# Reshaping a minibinder against an Acidaminococcus helix-turn-helix regulator

The surface this binder covers centres on a short helix of mostly small side chains, flanked by arginines, an isoleucine and tyrosine-bearing loops. It belongs to the target, a helix-turn-helix transcriptional regulator from Acidaminococcus.

Target sequence: MDPEDWKNFRDNMRYHRLKQGISIAAMGRIVGHSPGWVSATETGAYIRWPNTEELLAVSKALGLTLRQMIQPVPKGTVLYVTPYEADRGLENLEAIRKHKGLSKSSFAVLIDVTDSQYSNVSNGYNGFGIKTWWKIADALGMDLNILIGRKGNGL

Starting 63-residue minibinder: MTEEEKKKLEIEDFAYENFADILKEVRERGGSVKELEEVLRKYFPKVDEELLREFVKDFRSYL

The binder's first helix presents Tyr16, Glu17 and Phe19 to the target, and its third adds Asp58 and Tyr62. Each variant makes one substitution in the parent sequence, the best design so far. All structures and binding effects here are computed, with nothing measured experimentally.

## F19E

Problem: Binder Phe19 rests against target Gly36 and Ser39. What happens with glutamate in its place?

Solution: Predicted binding is far weaker, and the binder finds no reliable placement. Burying a charge against this small, neutral patch is probably costly.

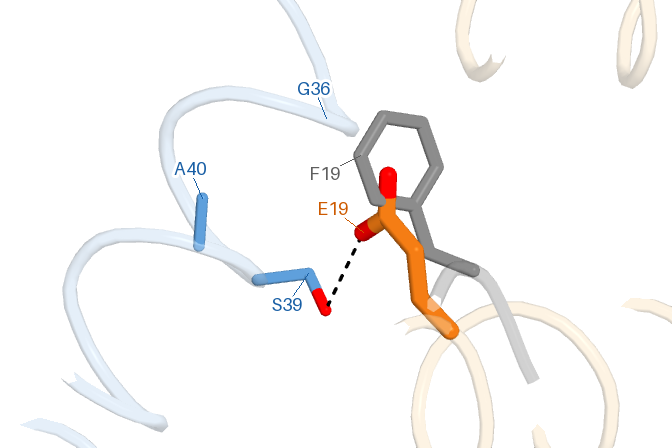
F19E beside target Gly36, Ser39 and Ala40, with the old side chain gray, the new one orange and target residues blue. Dashes in these pictures mark polar contacts in a single prediction; the description keeps to bonds found in a majority of the models.

## Y62R

Problem: Binder Tyr62 covers target Gly36 and Ala40 and hydrogen-bonds to the Trp37 backbone. How does arginine compare?

Solution: It makes predicted binding much weaker, leaving no convincing bound arrangement. Arginine can donate hydrogen bonds, but its flexible, charged chain likely cannot replace the ring's packing.

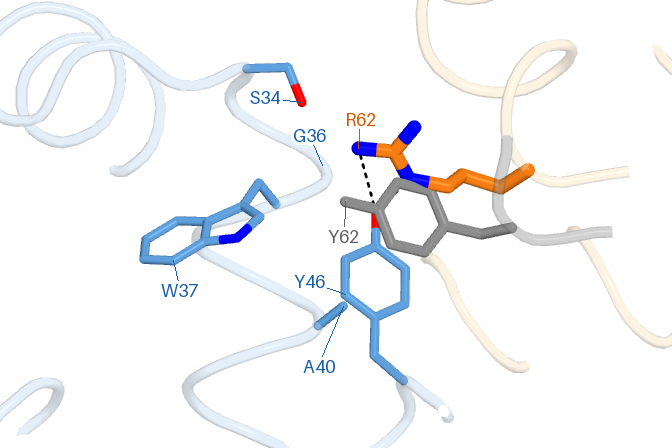
Y62R with target Gly36, Trp37 and Ala40.

## F19M

Problem: What if binder Phe19, over target Gly36 and Ser39, becomes methionine?

Solution: Predicted binding is stronger, and F19M enters the parent sequence. Methionine keeps those contacts and adds target Ala40. Nonpolar but flexible, it may follow the helix surface more closely than a rigid ring.

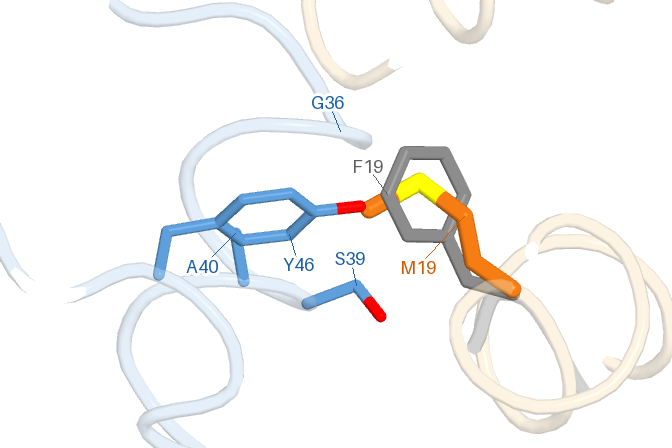
F19M near target Gly36, Ser39, Ala40 and Tyr46.

## Y62V

Problem: Binder Tyr62 now meets target Tyr46 as well as Gly36, Trp37 and Ala40. What does valine do here?

Solution: The variant has far weaker predicted binding and no dependable docking position. Valine is probably too short to span this patch, and it has no hydroxyl to offer the target backbone.

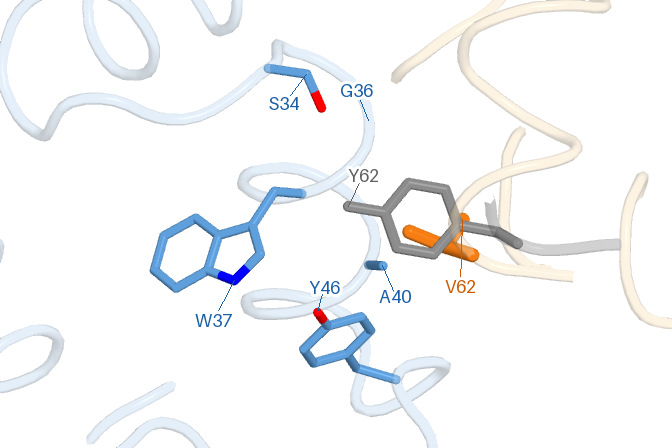
Y62V with target Gly36, Trp37, Ala40 and Tyr46.

## D13E

Problem: Asp13, in the binder's first helix, only grazes target Ser23 and Ile24. Does glutamate's extra methylene matter?

Solution: Yes, predicted binding is stronger, so D13E is carried forward. Glu13 forms a salt bridge with target Arg17, lies against Ser23 and Ile24, and hydrogen-bonds to the Ile24 backbone. The extra length apparently brings the same charge within reach of its partners.

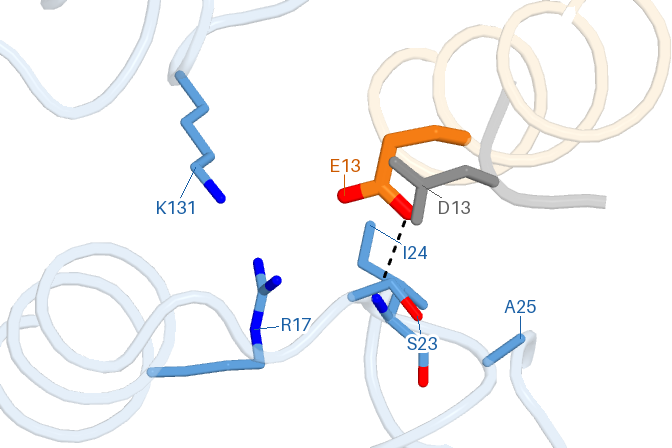
D13E beside target Arg17, Ser23 and Ile24.

## K24V

Problem: Farther along that helix, binder Lys24 brushes target Tyr46. How does valine fare?

Solution: Predicted binding is weaker. Val24 makes no lasting contact with the target. The lost reach may matter, as may the poorer fit of a beta-branched residue in a helix.

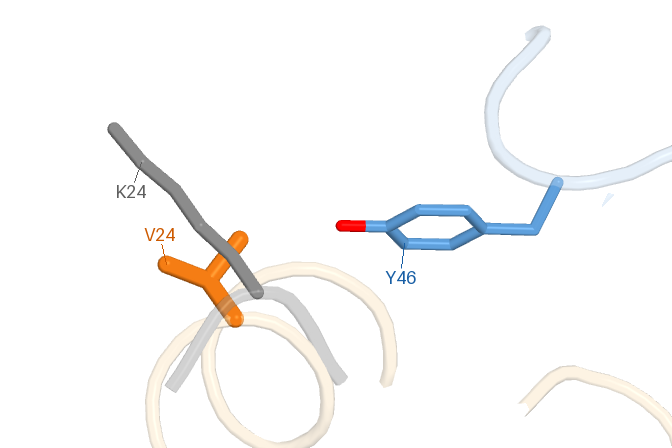
K24V with target Tyr46.

## E12W

Problem: Binder Glu12, also in the first helix, makes glancing contact with target Ala25. What does tryptophan bring?

Solution: The result is much weaker predicted binding, with no trustworthy model of the complex. The bulky ring may crowd the interface edge, although the contacts cannot establish this.

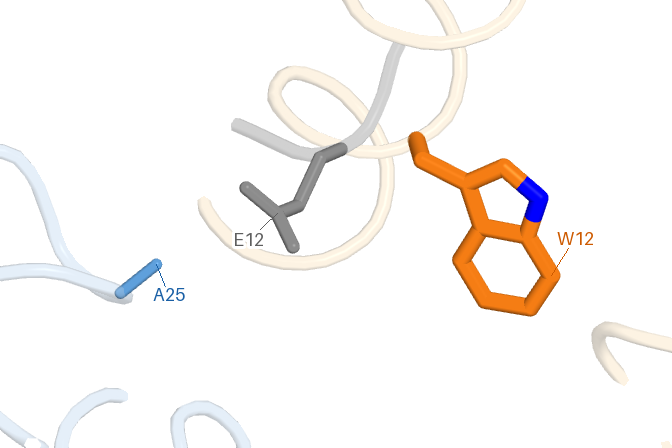
E12W near target Ala25.

## F14Y

Problem: Binder Phe14 reaches from the first helix to Gly127 in a target loop. What changes when tyrosine adds a hydroxyl?

Solution: Predicted binding becomes stronger, and the parent sequence takes up F14Y. Tyr14 lies along target Asn126, Gly127 and Phe128 and hydrogen-bonds to the Gly127 backbone. Loops often leave backbone groups available, which likely suits a ring with a polar tip.

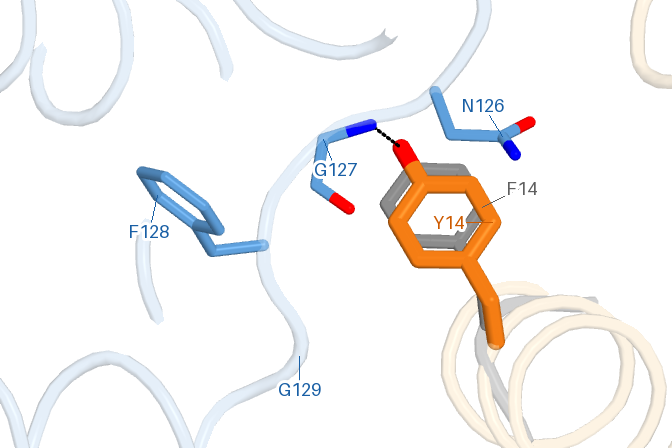
F14Y with target Asn126, Gly127, Phe128 and Gly129.

## K6E

Problem: Lys6, early in the binder's first helix, has no persistent target partner. Does reversing its charge with glutamate matter?

Solution: The reversal leaves predicted binding weaker. Glu6 also lacks a partner, while binder Glu17 gains a salt bridge to target Arg14. These contacts do not explain the decline.

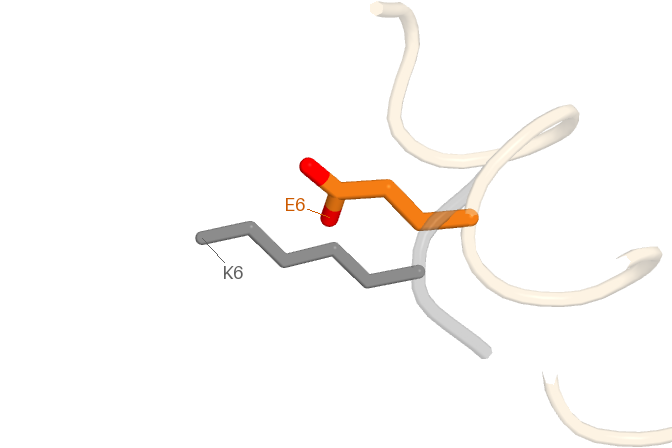
K6E, with no target residue close enough to be drawn.

## K7L

Problem: Neighbouring binder Lys7 likewise makes no regular contact with the target. What does leucine change?

Solution: Predicted binding is about the same, so the parent sequence keeps lysine. Leu7 skims target Asn120, binder Glu3 hydrogen-bonds to target Ser116, and binder Lys46 meets target Tyr125. Meanwhile, binder Tyr14 loses its contact with target Asn126 and its hydrogen bond to Gly127, so gains and losses may cancel.

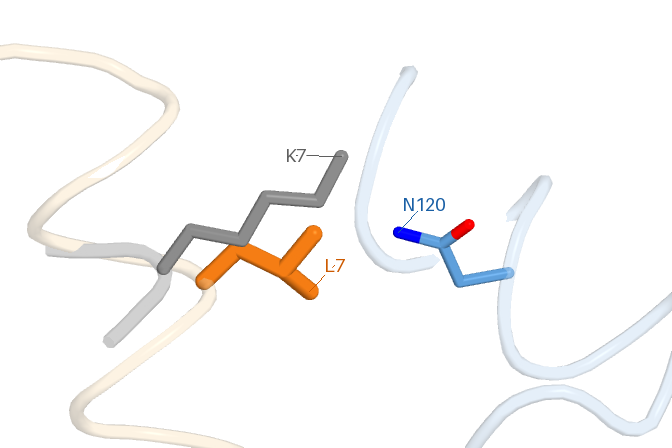
K7L beside target Asn120.

## S61K

Problem: Ser61, in the binder's third helix, does not consistently touch the target. What about the longer lysine?

Solution: Predicted binding is essentially unchanged, and serine stays. Lys61 just reaches target Ser34, apparently too lightly to matter.

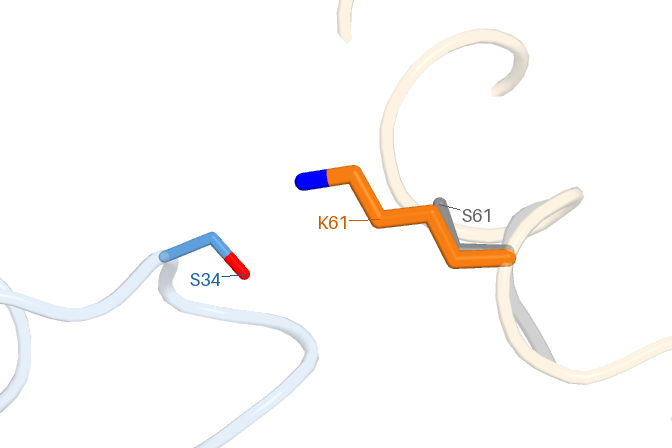
S61K near target Ser34.

## M19F

Problem: Binder Met19 covers target Gly36, Ser39 and Ala40. With D13E and F14Y in place, how does a return to phenylalanine fare?

Solution: Predicted binding is far weaker. The ring touches the same residues, but binder Ala20 loses target Thr43, binder Tyr62 loses target Tyr46, and binder Glu17 loses its hydrogen bond to the target's Ile130 backbone. The rigid ring may keep its neighbours from settling in.

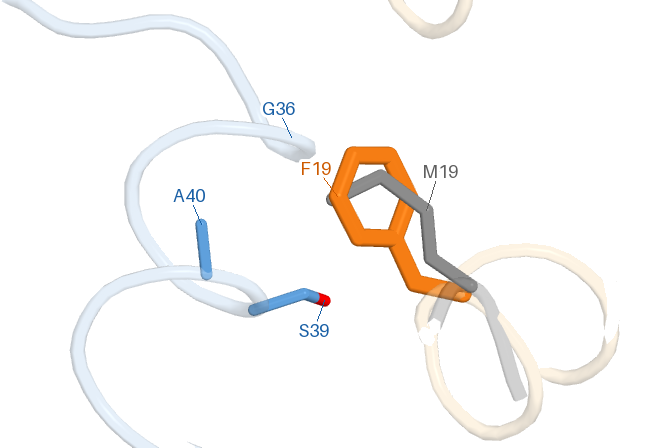
M19F with target Gly36, Ser39 and Ala40.

## E13D

Problem: Binder Glu13 engages target Arg17, Ser23 and Ile24. What happens if it reverts to aspartate?

Solution: Much weaker predicted binding follows. Asp13 retains only a faint contact with target Ser23, and binder Ala20 loses target Thr43. Binder Tyr16 gains packing against target Ser39 and binder Glu17 pairs with target Arg14, but neither seems to make up for the lost reach.

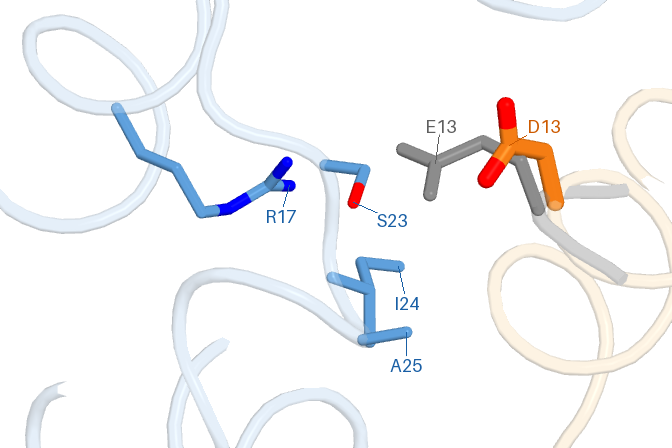
E13D beside target Arg17, Ser23 and Ile24.

## Y16W

Problem: Binder Tyr16 nestles against target Ile24, Pro35 and Gly36, while its backbone hydrogen-bonds to Ser39. How does tryptophan compare?

Solution: Predicted binding is weaker. Trp16 keeps those contacts, but binder Asp58 loses its hydrogen bonds to target Ser34 and Gly36, and binder Met19 loses target Ser39. New contacts link binder Tyr62 to target Ser34 and binder Lys46 to target Tyr125. The larger ring seems to fit at the expense of the surrounding interface.

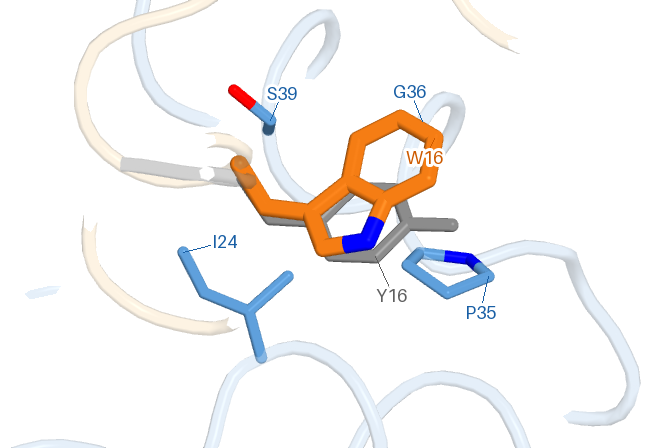
Y16W with target Ile24, Pro35, Gly36 and Ser39.

## Y62L

Problem: Binder Tyr62 spans target Gly36, Ala40 and Tyr46 and bonds to the Trp37 backbone. What does leucine do?

Solution: It gives far weaker predicted binding. Leu62 touches only target Gly36, and binder Ala20 loses target Thr43. Together with arginine and valine, this suggests a need for tyrosine's ring, its hydroxyl or both.

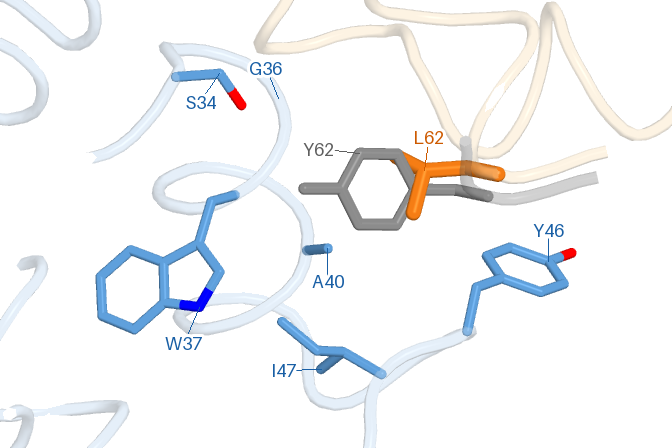
Y62L near target Gly36, Trp37, Ala40 and Tyr46.

## Y16M

Problem: What if methionine replaces binder Tyr16 against target Ile24, Pro35 and Gly36?

Solution: Predicted binding is much weaker, and the binder's placement becomes uncertain. Aromatic rings often stack well against proline, which may explain why tryptophan costs less here than methionine.

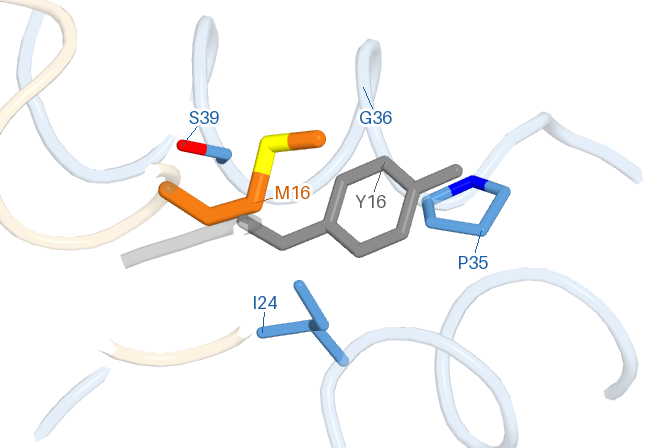
Y16M beside target Ile24, Pro35, Gly36 and Ser39.

## E10R

Problem: Binder Glu10 sits in the first helix without a stable target contact. What is the effect of arginine?

Solution: Predicted binding comes out weaker. Arg10 finds no partner, and binder Glu13 loses its salt bridge to target Arg17. Binder Tyr14 and Glu17 lose their hydrogen bonds to the target backbone, though Glu17 pairs with target Arg14. Reversing the charge may disturb this polar network indirectly.

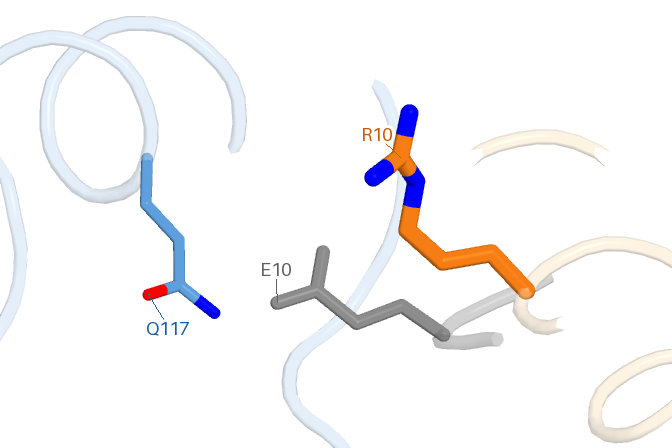
E10R with target Gln117.

## R27L

Problem: Arg27, late in the binder's first helix, leans on target Tyr46. How does leucine fare there?

Solution: Predicted binding is far weaker. Leu27 still touches target Tyr46, and binder Glu17 gains a salt bridge to target Arg14, so the contacts offer no clear cause. A lost attraction between arginine's positive charge and the aromatic ring is one possibility.

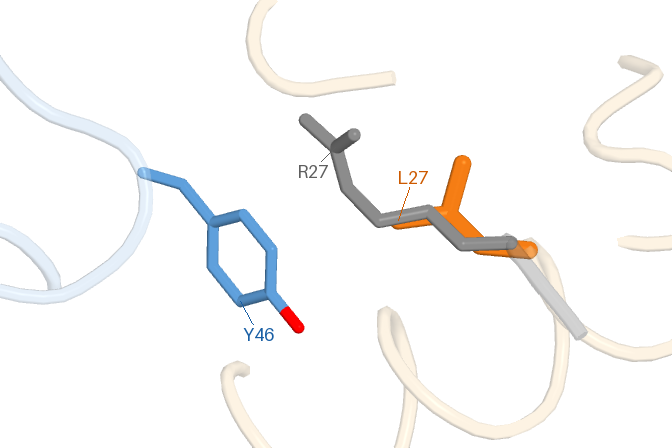
R27L beside target Tyr46.

## E13F

Problem: Binder Glu13 pairs with target Arg17, touches Ser23 and bonds to the Ile24 backbone. What happens with phenylalanine?

Solution: Predicted binding turns much weaker. The binder shifts, leaving Phe13 only grazing target Gly129. Binder Tyr14 loses its packing against target Asn126 and Gly127, and binder Glu17 trades its bond to target Ile130 for a salt bridge to Arg14. Glutamate probably helps hold the whole helix in position.

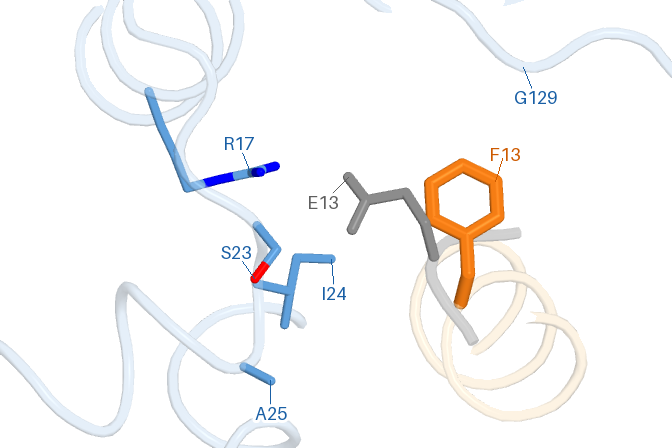
E13F with target Arg17, Ser23, Ile24 and Gly129.

## The resulting design

The best design combines D13E, F14Y and F19M, and its predicted binding is far stronger than that of the starting design, with a confidently modelled interface.

Final sequence: MTEEEKKKLEIEEYAYENMADILKEVRERGGSVKELEEVLRKYFPKVDEELLREFVKDFRSYL

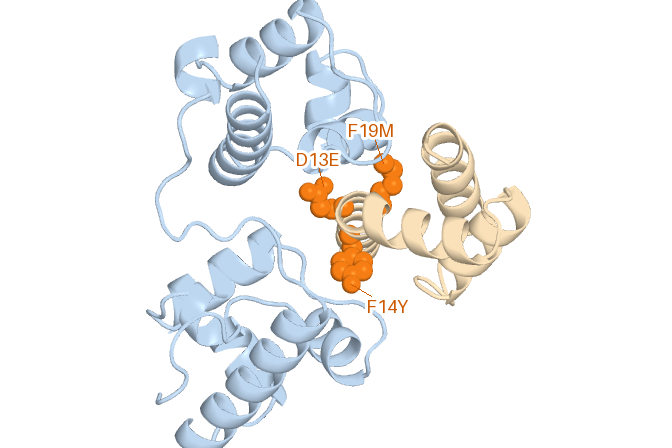
The whole final complex, with the target pale blue, the binder pale orange and side chains that differ from the start as orange spheres.

## What this target wants from a binder

Over the target helix around Gly36, the predictions favor a close fit: tyrosine at binder position 16, flexible methionine at 19 and tyrosine at 62, supported by hydrogen bonds from binder Asp58.

Beside that core, they favor polar groups that reach the target backbone. Binder position 13 prefers glutamate, long enough to engage target Ile24 and Arg17, and position 14 prefers tyrosine against target Gly127. Binder Glu17 bonds to the backbone of target Ile130. Around the rim, binder Leu23 and Arg27 cover target Tyr46, binder Ala20 meets target Thr43, and binder Pro45 meets target Tyr125. Of these rim residues only Arg27 is varied, and it fares far better than leucine.

The predictions argue against glutamate or phenylalanine at binder position 19, aspartate or phenylalanine at 13, and all the replacements tried for Tyr16 and Tyr62. They also disfavor tryptophan at 12, valine at 24 and charge reversals at 6 and 10, despite little or no direct contact there. An added contact is not enough by itself: the salt bridge from binder Glu17 to target Arg14 recurs in variants with weaker predicted binding. What the predictions favor is a substitution that improves its own fit while preserving its neighbours' packing and hydrogen bonds.